Student: The target is the 2-O-methyltransferase NoeI from Fundidesulfovibrio: MRTIPWTVHRHTPPLERLARLIPCARFVVDGGAHKGRTVERFLDAWPTARVLAYEPQPRLARKLAKRFAHNESVQVRQAALGSATGRLELNVLERPTCSSLLCPSGIREKHVGKSLELTERVEVDIVRLDAETADAPDILKLDLQGYELEALRGAQLLLPRVAAVLCEVSFTPLYQGQPLAWDLADWMATQGFRLEALYDPWTCPDGSMPSADALFLHD

The starting minibinder is: MSSEEKAIEFVKEFLEEQLGDNEEVMEKLKSIKTLEEVVELFLKYFPDGKEWLKRKIKKIKKQ

Computed backbone of the complex, before any changes:
């Protein structure tokens, strides 16, 4: 059977695919948990899993911690995943889900049709996942608005034992200096992961596809 | 199939897969016959993928 390059699943959620591939996941890391919707979906898919959720924005991290305070399986860290321990400024935008440690390029604004202005800069903690836990997650989910490769480098010691990485990739630099889908796929290949498929593409009115969710599986 | 034909097919399949909901792209792909044409279409929608595409085409032509 001929392999279609970079298969795209437009109508299959990546978590449904993951649940079939890894039915008994016990440990999941959500590196960019925001308001916790993905954490809920992880718990729906793997009810007995523990979840380690990262959210650098102080207000969102507090809300996330309150949301899951009654669930001992969920731990919330007010930090961003990266390649080095330290502190950096987070660029907080009018649309908080677009906030990033990188500067916006303006390309997202062209597709959205309105300004996504910077509302503030907040100093946030950066941590390496390798320093946060000795146990590798079965699933590492990243939505870091351009910081995914940095987070992956900070997890490099754990990656040999990670079964799947699910991360948003971009085909255009939505943020200045953002590594693109090709760069992440090449680097992940050096780490023993293959691209399984793309999911949930963002399709713009001009017919372009700036981003999608990429599922990487260990060879 | 020639190595050039394989390269054209690779790029067409990539565009069909990524941009399958784009009616303009799907229509243009029906009439594209040359590598130059399909590469031009690729770069219209993926201008930042130029170096990656060069590497893939080179690899296909070596096979």
């Amino acid at each position: 059977m001929r392999t279609i390059p970079w298969t795209v699943h437009r109508h299959t959620p990546p978590l449904e695919r993951l649940a079939r591939l890894i039915p008994c996941a016990r440990f999941v890391v959500d590196g960019g948990a925001h308001k916790g919707r993905t954490v809920e979906r992880f718990l729906d898919a793997w009810p007995t899993a523990r979840v380690l959720a990262y959210e650098p924005q102080p207000r969102l991290a507090r809300k996330l911690a309150k949301r899951f305070a009654h669930n001992e399986s969920v731990q919330v860290r007010q930090a961003a995943l990266g390649s080095a321990t330290g502190r950096l400024e987070l660029n907080v935008l009018e649309r908080p889900t677009c906030s990033s440690l990188l500067c916006p390029s303006g390309i997202r604004e062209k597709h959205v049709g309105k300004s996504l202005e910077l509302t503030e800069r907040v100093e946030v903690d950066i941590v390496r996942l390798d320093a946060e836990t000795a146990d590798a997650p079965d699933i590492l989910k990243l939505d870091l608005q351009g910081y995914e490769l940095e987070a992956l480098r900070g997890a490099q010691l754990l990656l040999p034992r990670v079964a799947a990485v699910l991360c948003e990739v971009s085909f255009t630099p939505l943020y200045q200096g953002q590594p693109l889908a090709w760069d992440l796929a090449d680097w992940m290949a050096t780490q023993g992961f293959r691209l399984e498929a793309l999911y949930d593409p963002w399709t713009c009115p001009d017919g372009s596809m700036p981003s999608a969710d990429a599922l990487f599986l260990h060879d | 199939m020639s190595s050039e034909e394989k390269a054209i097919e690779f790029v067409k399949e990539f565009l069909e897969e990524q941009l399958g909901d784009n009616e303009e792209v799907m229509e243009k792909l029906k009439s594209i016959k040359t590598l130059e044409e399909v590469v031009e279409l690729f770069l219209k929608y993926f201008p930042d993928g130029k170096e990656w595409l060069k590497r893939k085409i080179k690899k296909i032509k070596k096979q």

Tutor: All structures and shifts in binding here are predictions rather than measurements.

Student: What does Glu13Trp + Leu19Ser do to the binder?

Tutor: It is predicted to bind far worse. Glu13, in the binder's first helix, forms a salt bridge with target Arg2 and rests against Pro5, while loop residue Leu19 only grazes the target. Tryptophan cannot pair charges with arginine, a plausible cost, but the candidate has no reliable placement to inspect.

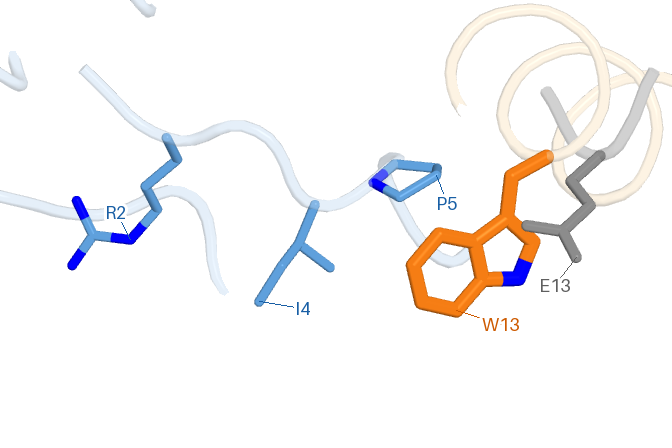
Glu13Trp near target Arg2, Ile4 and Pro5, with the old side chain gray, the new one orange and target residues blue. These views use one predicted model apiece and draw its polar contacts as dashes; the description keeps to bonds found in a majority of the models.

Student: What about Phe14Val + Leu19Gln?

Tutor: Predicted binding is reduced. Phe14, on the first helix, lies against target Trp6, and valine may be too short to replace that ring. The new arrangement is uncertain, and Leu19Gln could contribute.

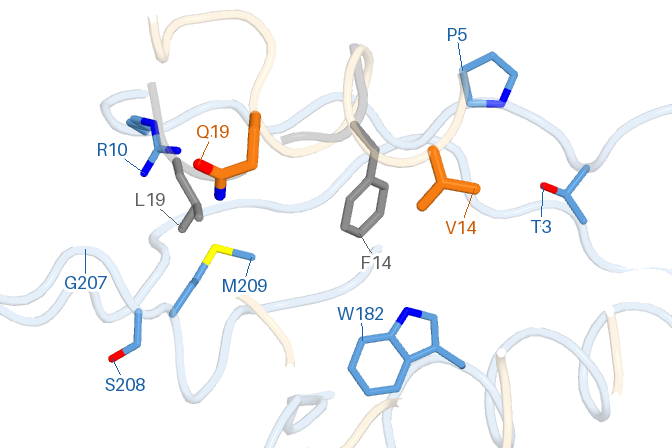
Phe14Val + Leu19Gln, with target Pro5, Arg10, Trp182 and Met209.

Student: And Glu17Thr + Gly49Trp?

Tutor: That comes out far behind in the prediction. Binder Glu17 reaches from the first helix to target Ile4 and Thr7 and hydrogen-bonds to Val8's backbone. Threonine probably lacks that reach, while tryptophan might crowd the binder loop beside target Trp182. No dependable complex emerges to check either idea.

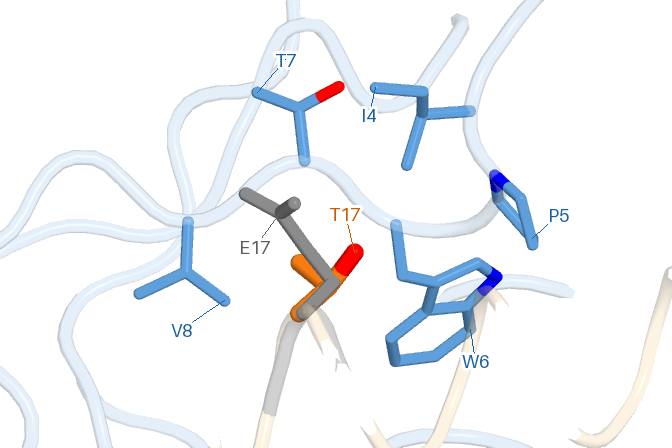
Glu17Thr, overlaid on the earlier pose, beside target Ile4 through Val8.

Student: How does Phe10Ile + Glu13Ala fare?

Tutor: It is expected to reduce affinity. Both original first-helix residues touch target Pro5. Shrinking them may uncover that proline, and alanine cannot keep the salt bridge to target Arg2. Where this candidate would sit is unclear.

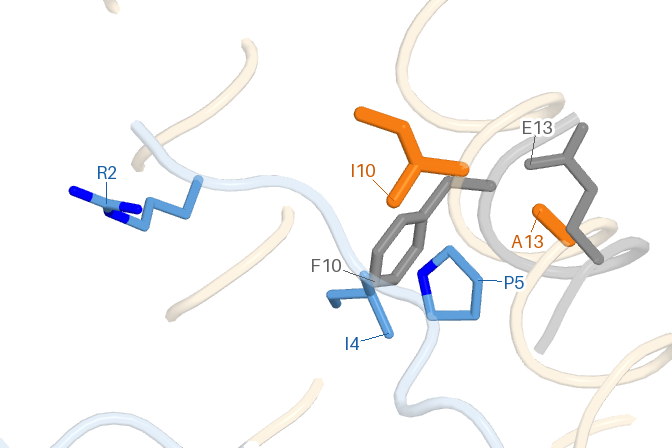
Phe10Ile + Glu13Ala, with target Arg2, Ile4 and Pro5.

Student: What happens with Glu9Leu + Phe14Ser?

Tutor: The pair is predicted to impair binding, and its position is unresolved. The first helix gives up Glu9's charge, which pairs with target Arg2, and the ring that meets target Trp6. Either loss could matter.

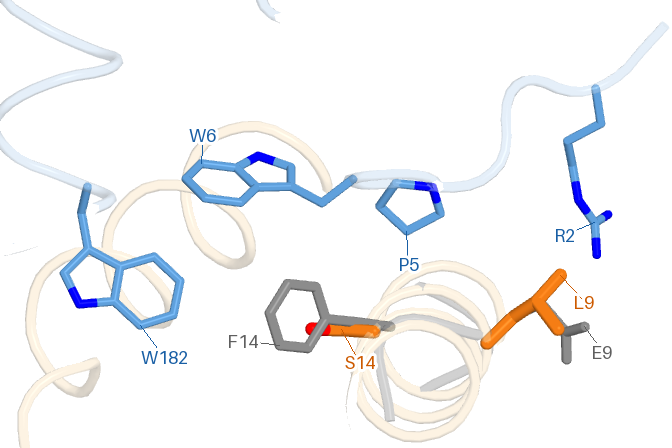
Glu9Leu + Phe14Ser, overlaid on the earlier pose, near target Arg2, Pro5, Trp6 and Trp182.

Student: And Asp21Gly + Asp48Ser?

Tutor: Predicted binding is greatly reduced. Both aspartates sit in binder loops: Asp21 forms a salt bridge with target Arg10, and Asp48 hydrogen-bonds to target Thr172 and touches Pro173. They may be polar anchors, though the candidate yields no trustworthy structure.

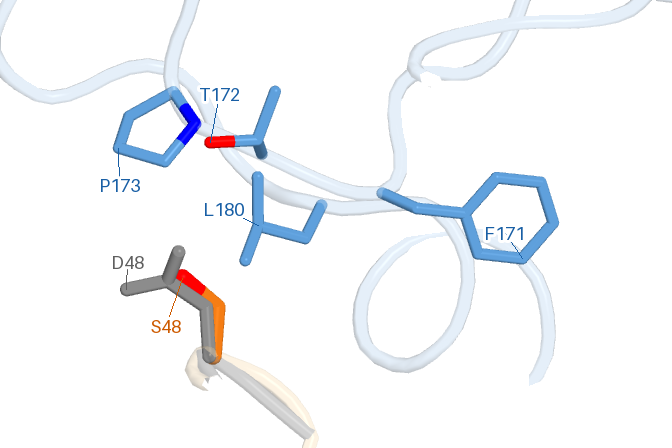
Asp48Ser, overlaid on the earlier pose, with target Phe171, Thr172, Pro173 and Leu180.

Student: What about Asn22His + Arg55Asp?

Tutor: It comes out behind in the prediction, so the starting sequence remains the working design. Binder loop residue Asn22 hydrogen-bonds to the backbone of target Gly207, and Arg55, on the fourth helix, pairs with target Asp186. Reversing that charge could cause repulsion, but the new contacts are uncertain.

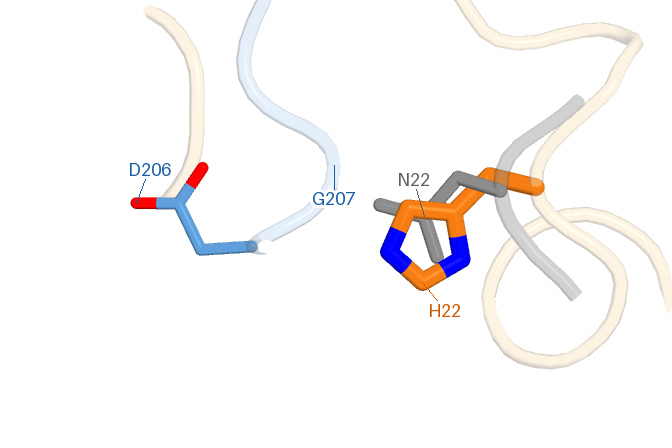
Asn22His beside target Asp206 and Gly207.

Student: How does Phe10Tyr + Gln18Met do?

Tutor: It is predicted to bind far better and becomes the working design. On the first helix, Gln18 hydrogen-bonds to target Trp6's backbone and touches Met209. Methionine drops that bond but nestles among target Trp6, Phe171, Leu198 and Met209, keeping its own backbone bond to Arg10. A flexible, nonpolar chain seems to suit this hydrophobic patch. However, binder position 10 also shifts from target Pro5 to Ile4, and binder Glu13 gains hydrogen bonds to target Thr3, so neither change earns sole credit.

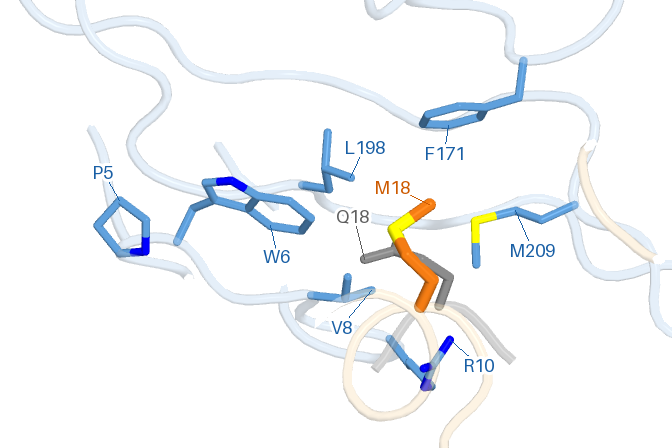
Gln18Met among target Trp6, Arg10, Phe171, Leu198 and Met209.

Student: What does Glu9Asp + Gly20Gln do?

Tutor: Predicted binding is essentially unchanged, and neither change is kept. Binder position 9 now only skims the target with either acid. In the loop, Gln20 leans on target Arg10 while binder Asp21 stops doing so, perhaps an even trade.

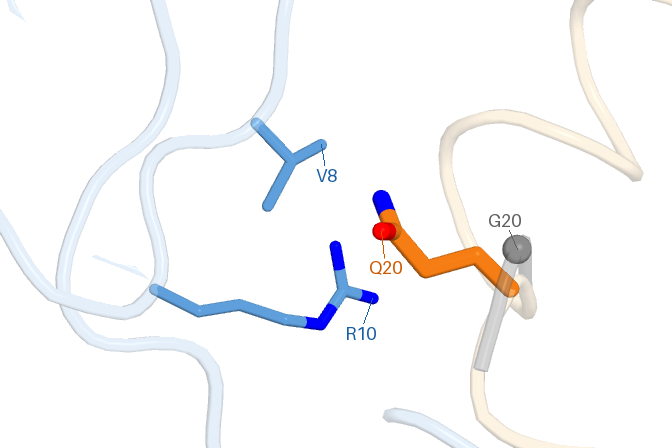
Gly20Gln near target Val8 and Arg10.

Student: And Glu23Pro + Phe46Met?

Tutor: This candidate is predicted to bind worse. Binder loop residue Phe46 touches target Phe171 and Trp182; methionine retains only Trp182, although binder Phe14 picks up target Ile4. A ring may span those aromatics better. Position 23 has no lasting target contact either way, but proline could affect the second helix.

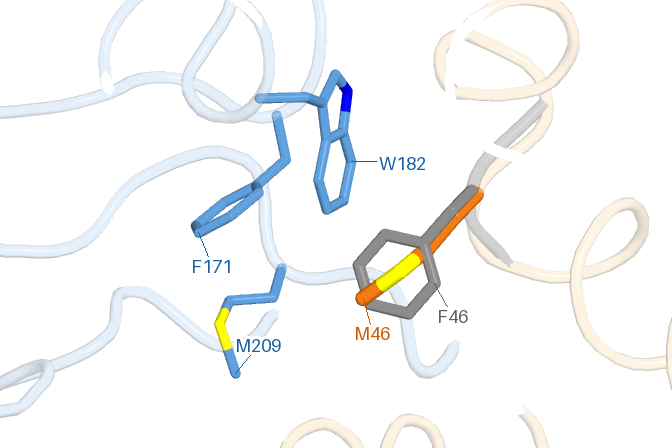
Phe46Met with target Phe171, Trp182 and Met209.

Student: What about Tyr10His + Phe46Met?

Tutor: It is expected to reduce affinity sharply. His10 loses tyrosine's contact with target Ile4, Met46 holds no steady contact, and binder Glu13 lets go of target Thr3. Since the previous candidate shares Phe46Met, the smaller, more polar histidine plausibly adds to the damage.

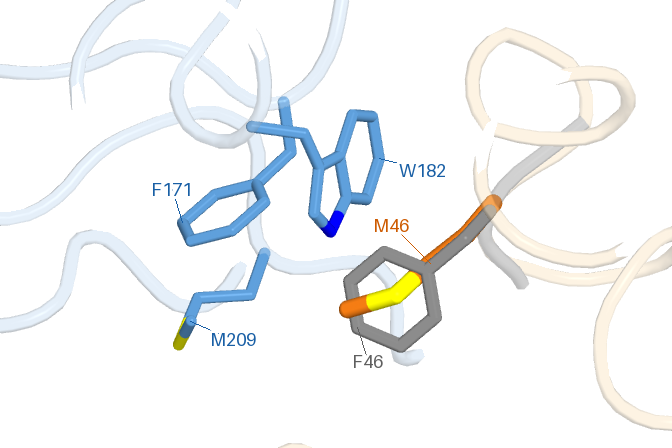
Phe46Met in this candidate, beside target Phe171, Trp182 and Met209.

Student: How does Glu17Asp + Phe46Leu compare?

Tutor: It falls far behind the working design in the prediction. Binder Glu17 pairs with target Arg2, lies along Trp6, Thr7 and Val8, and hydrogen-bonds with Val8 and Arg10. Aspartate, equally charged but one carbon shorter, keeps only Trp6, and binder Tyr10 and Glu13 lose contacts too. Leu46 still meets both aromatic partners, which suggests, without isolating it, that reach at 17 is the problem.

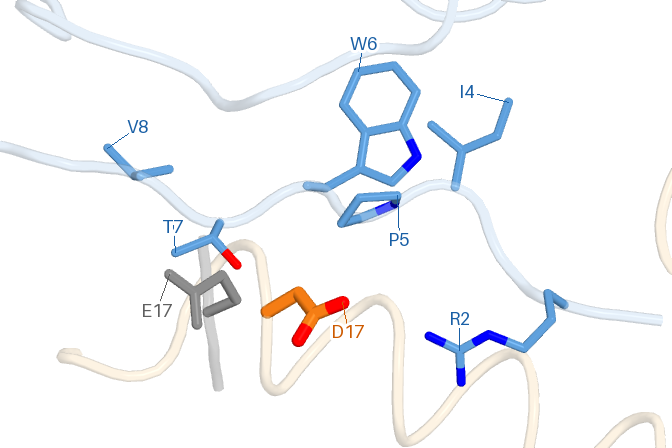
Glu17Asp alongside target Arg2 and Ile4 through Val8.

Student: And Glu9His + Trp52Leu?

Tutor: These are predicted to impair binding severely. Binder position 9 stays peripheral. Leu52, on the fourth helix, still touches target Trp182 but offers less surface than tryptophan. Binder Glu17 also loses packing against target Trp6 and Val8, and binder Met18 against target Met209, so the large ring may help seat the whole interface.

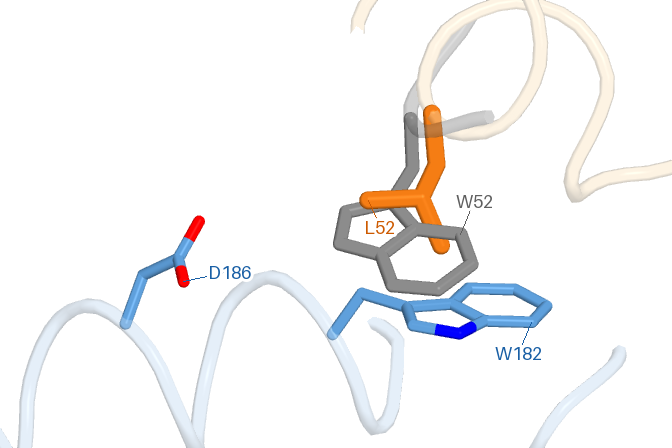
Trp52Leu with target Trp182 and Asp186.

Student: What happens with Phe46Ser + Gly49Leu?

Tutor: Predicted binding drops steeply, with no convincing placement. Small, polar serine is probably a poor substitute for the binder ring against target Phe171 and Trp182, and leucine at 49 may also disturb the loop.

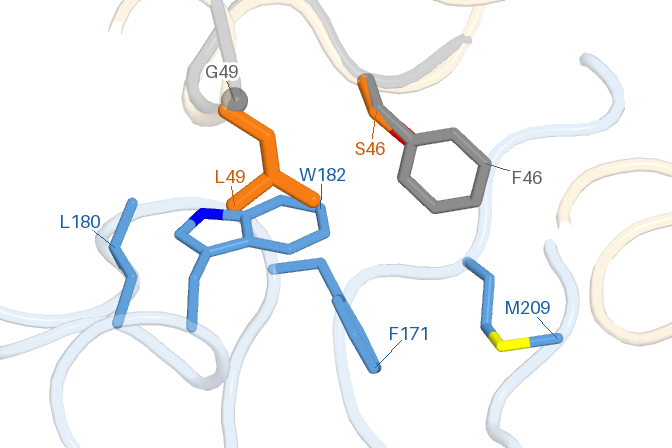
Phe46Ser + Gly49Leu, overlaid on the earlier pose, near target Phe171, Leu180, Trp182 and Met209.

Student: And Leu19Phe + Asp21Glu?

Tutor: It comes out about level in the prediction, so the working design stands. Binder position 19 remains at the fringe despite the added ring. Glu21 still touches target Arg10 but exchanges aspartate's salt bridge for a hydrogen bond to target His11, which may compensate.

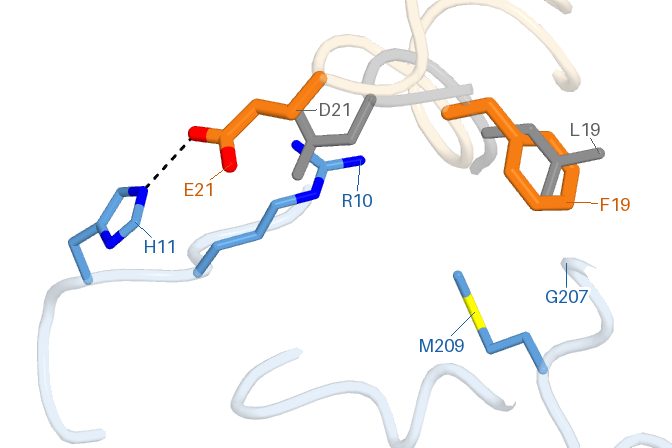
Leu19Phe + Asp21Glu, with target Arg10, His11, Gly207 and Met209.

Student: What about Tyr45Trp + Gly49Gln?

Tutor: Predicted binding is improved, and both changes join the working design. On the third helix, Trp45 keeps tyrosine's contact with target Gly207 and extends to Ser208. Gln49 lies against target Leu180 and Trp182, where glycine hardly reaches. Binder Met18 trades target Met209 for Trp182, binder Phe46 leaves that tryptophan, and binder Trp52 gains a hydrogen bond to target Asp186. Broader coverage may explain the gain, but the two changes cannot be separated.

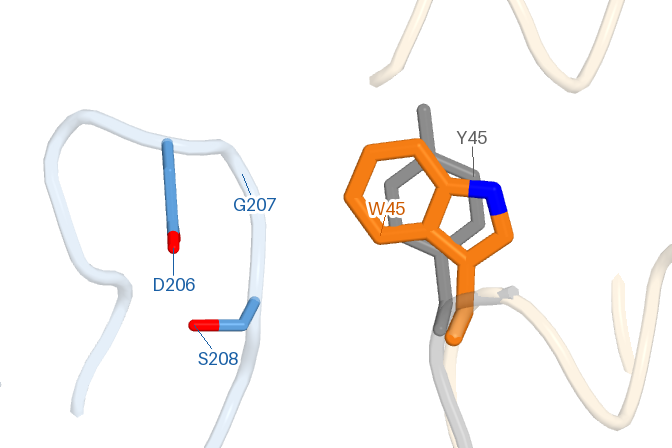
Tyr45Trp beside target Asp206, Gly207 and Ser208.

Student: How does Met18Arg + Leu19Phe fare?

Tutor: It is predicted to bind far worse, and the binder sits differently. Arg18 abandons methionine's hydrophobic patch for target Arg128, Asp130 and Leu157, near the like charge of Arg161, while binder Phe19 meets target Ala131. Since Leu19Phe appears tolerated alongside Asp21Glu, the cost of burying a charge at 18 is the likelier cause.

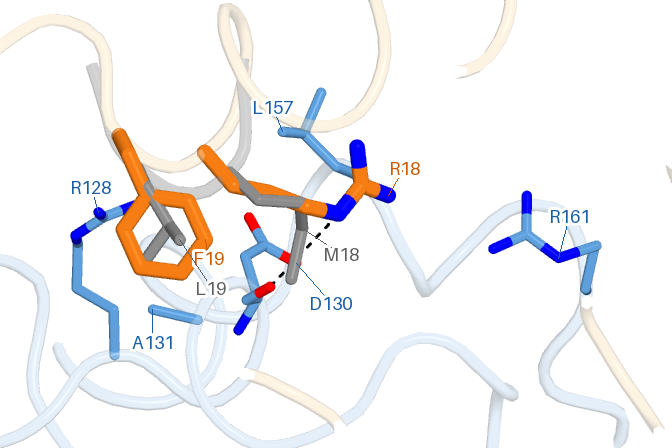
Met18Arg + Leu19Phe, with the old binder overlaid on the new pose, near target Arg128, Asp130, Ala131, Leu157 and Arg161.

Student: Which design is best overall?

Tutor: The one carrying Phe10Tyr + Gln18Met + Tyr45Trp + Gly49Gln. It is predicted to bind far better than the start, with a confidently modelled interface. Its sequence is: MSSEEKAIEYVKEFLEEMLGDNEEVMEKLKSIKTLEEVVELFLKWFPDQKEWLKRKIKKIKKQ

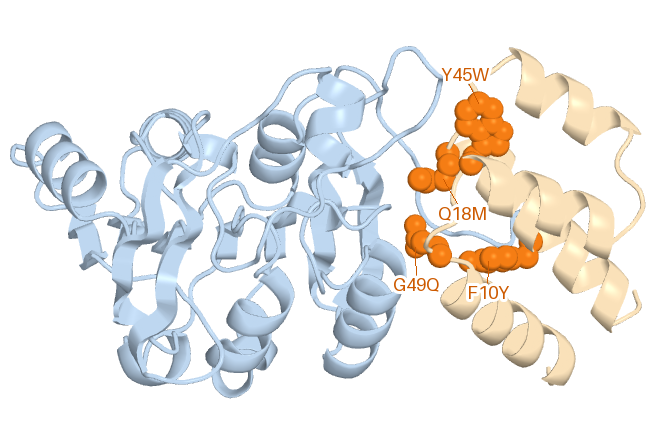
The whole final complex, with the target pale blue, the binder pale orange and side chains that differ from the start as orange spheres.

Student: What does this target want from a binder?

Tutor: The predictions favor a hydrophobic center: flexible, nonpolar Met18 and aromatic Phe14, Phe46 and Trp52 on the binder, together covering target Trp6, Phe171, Trp182 and Leu198. Around it, they favor large rings at binder positions 10 and 45, against target Ile4 and the Gly207 loop respectively, and glutamine at 49 beside target Leu180.

They also favor keeping the binder's polar contacts: long acidic Glu13 and Glu17 along the target's N-terminal stretch, an acid at 21 by target Arg10, Asp48 by target Thr172, and positive Arg55, which ends up paired with target Asp183.

They disfavor charging binder position 18, shortening 17, shrinking the aromatics, or removing or reversing those anchoring charges. Because the changes come in pairs, each single-position preference remains an inference.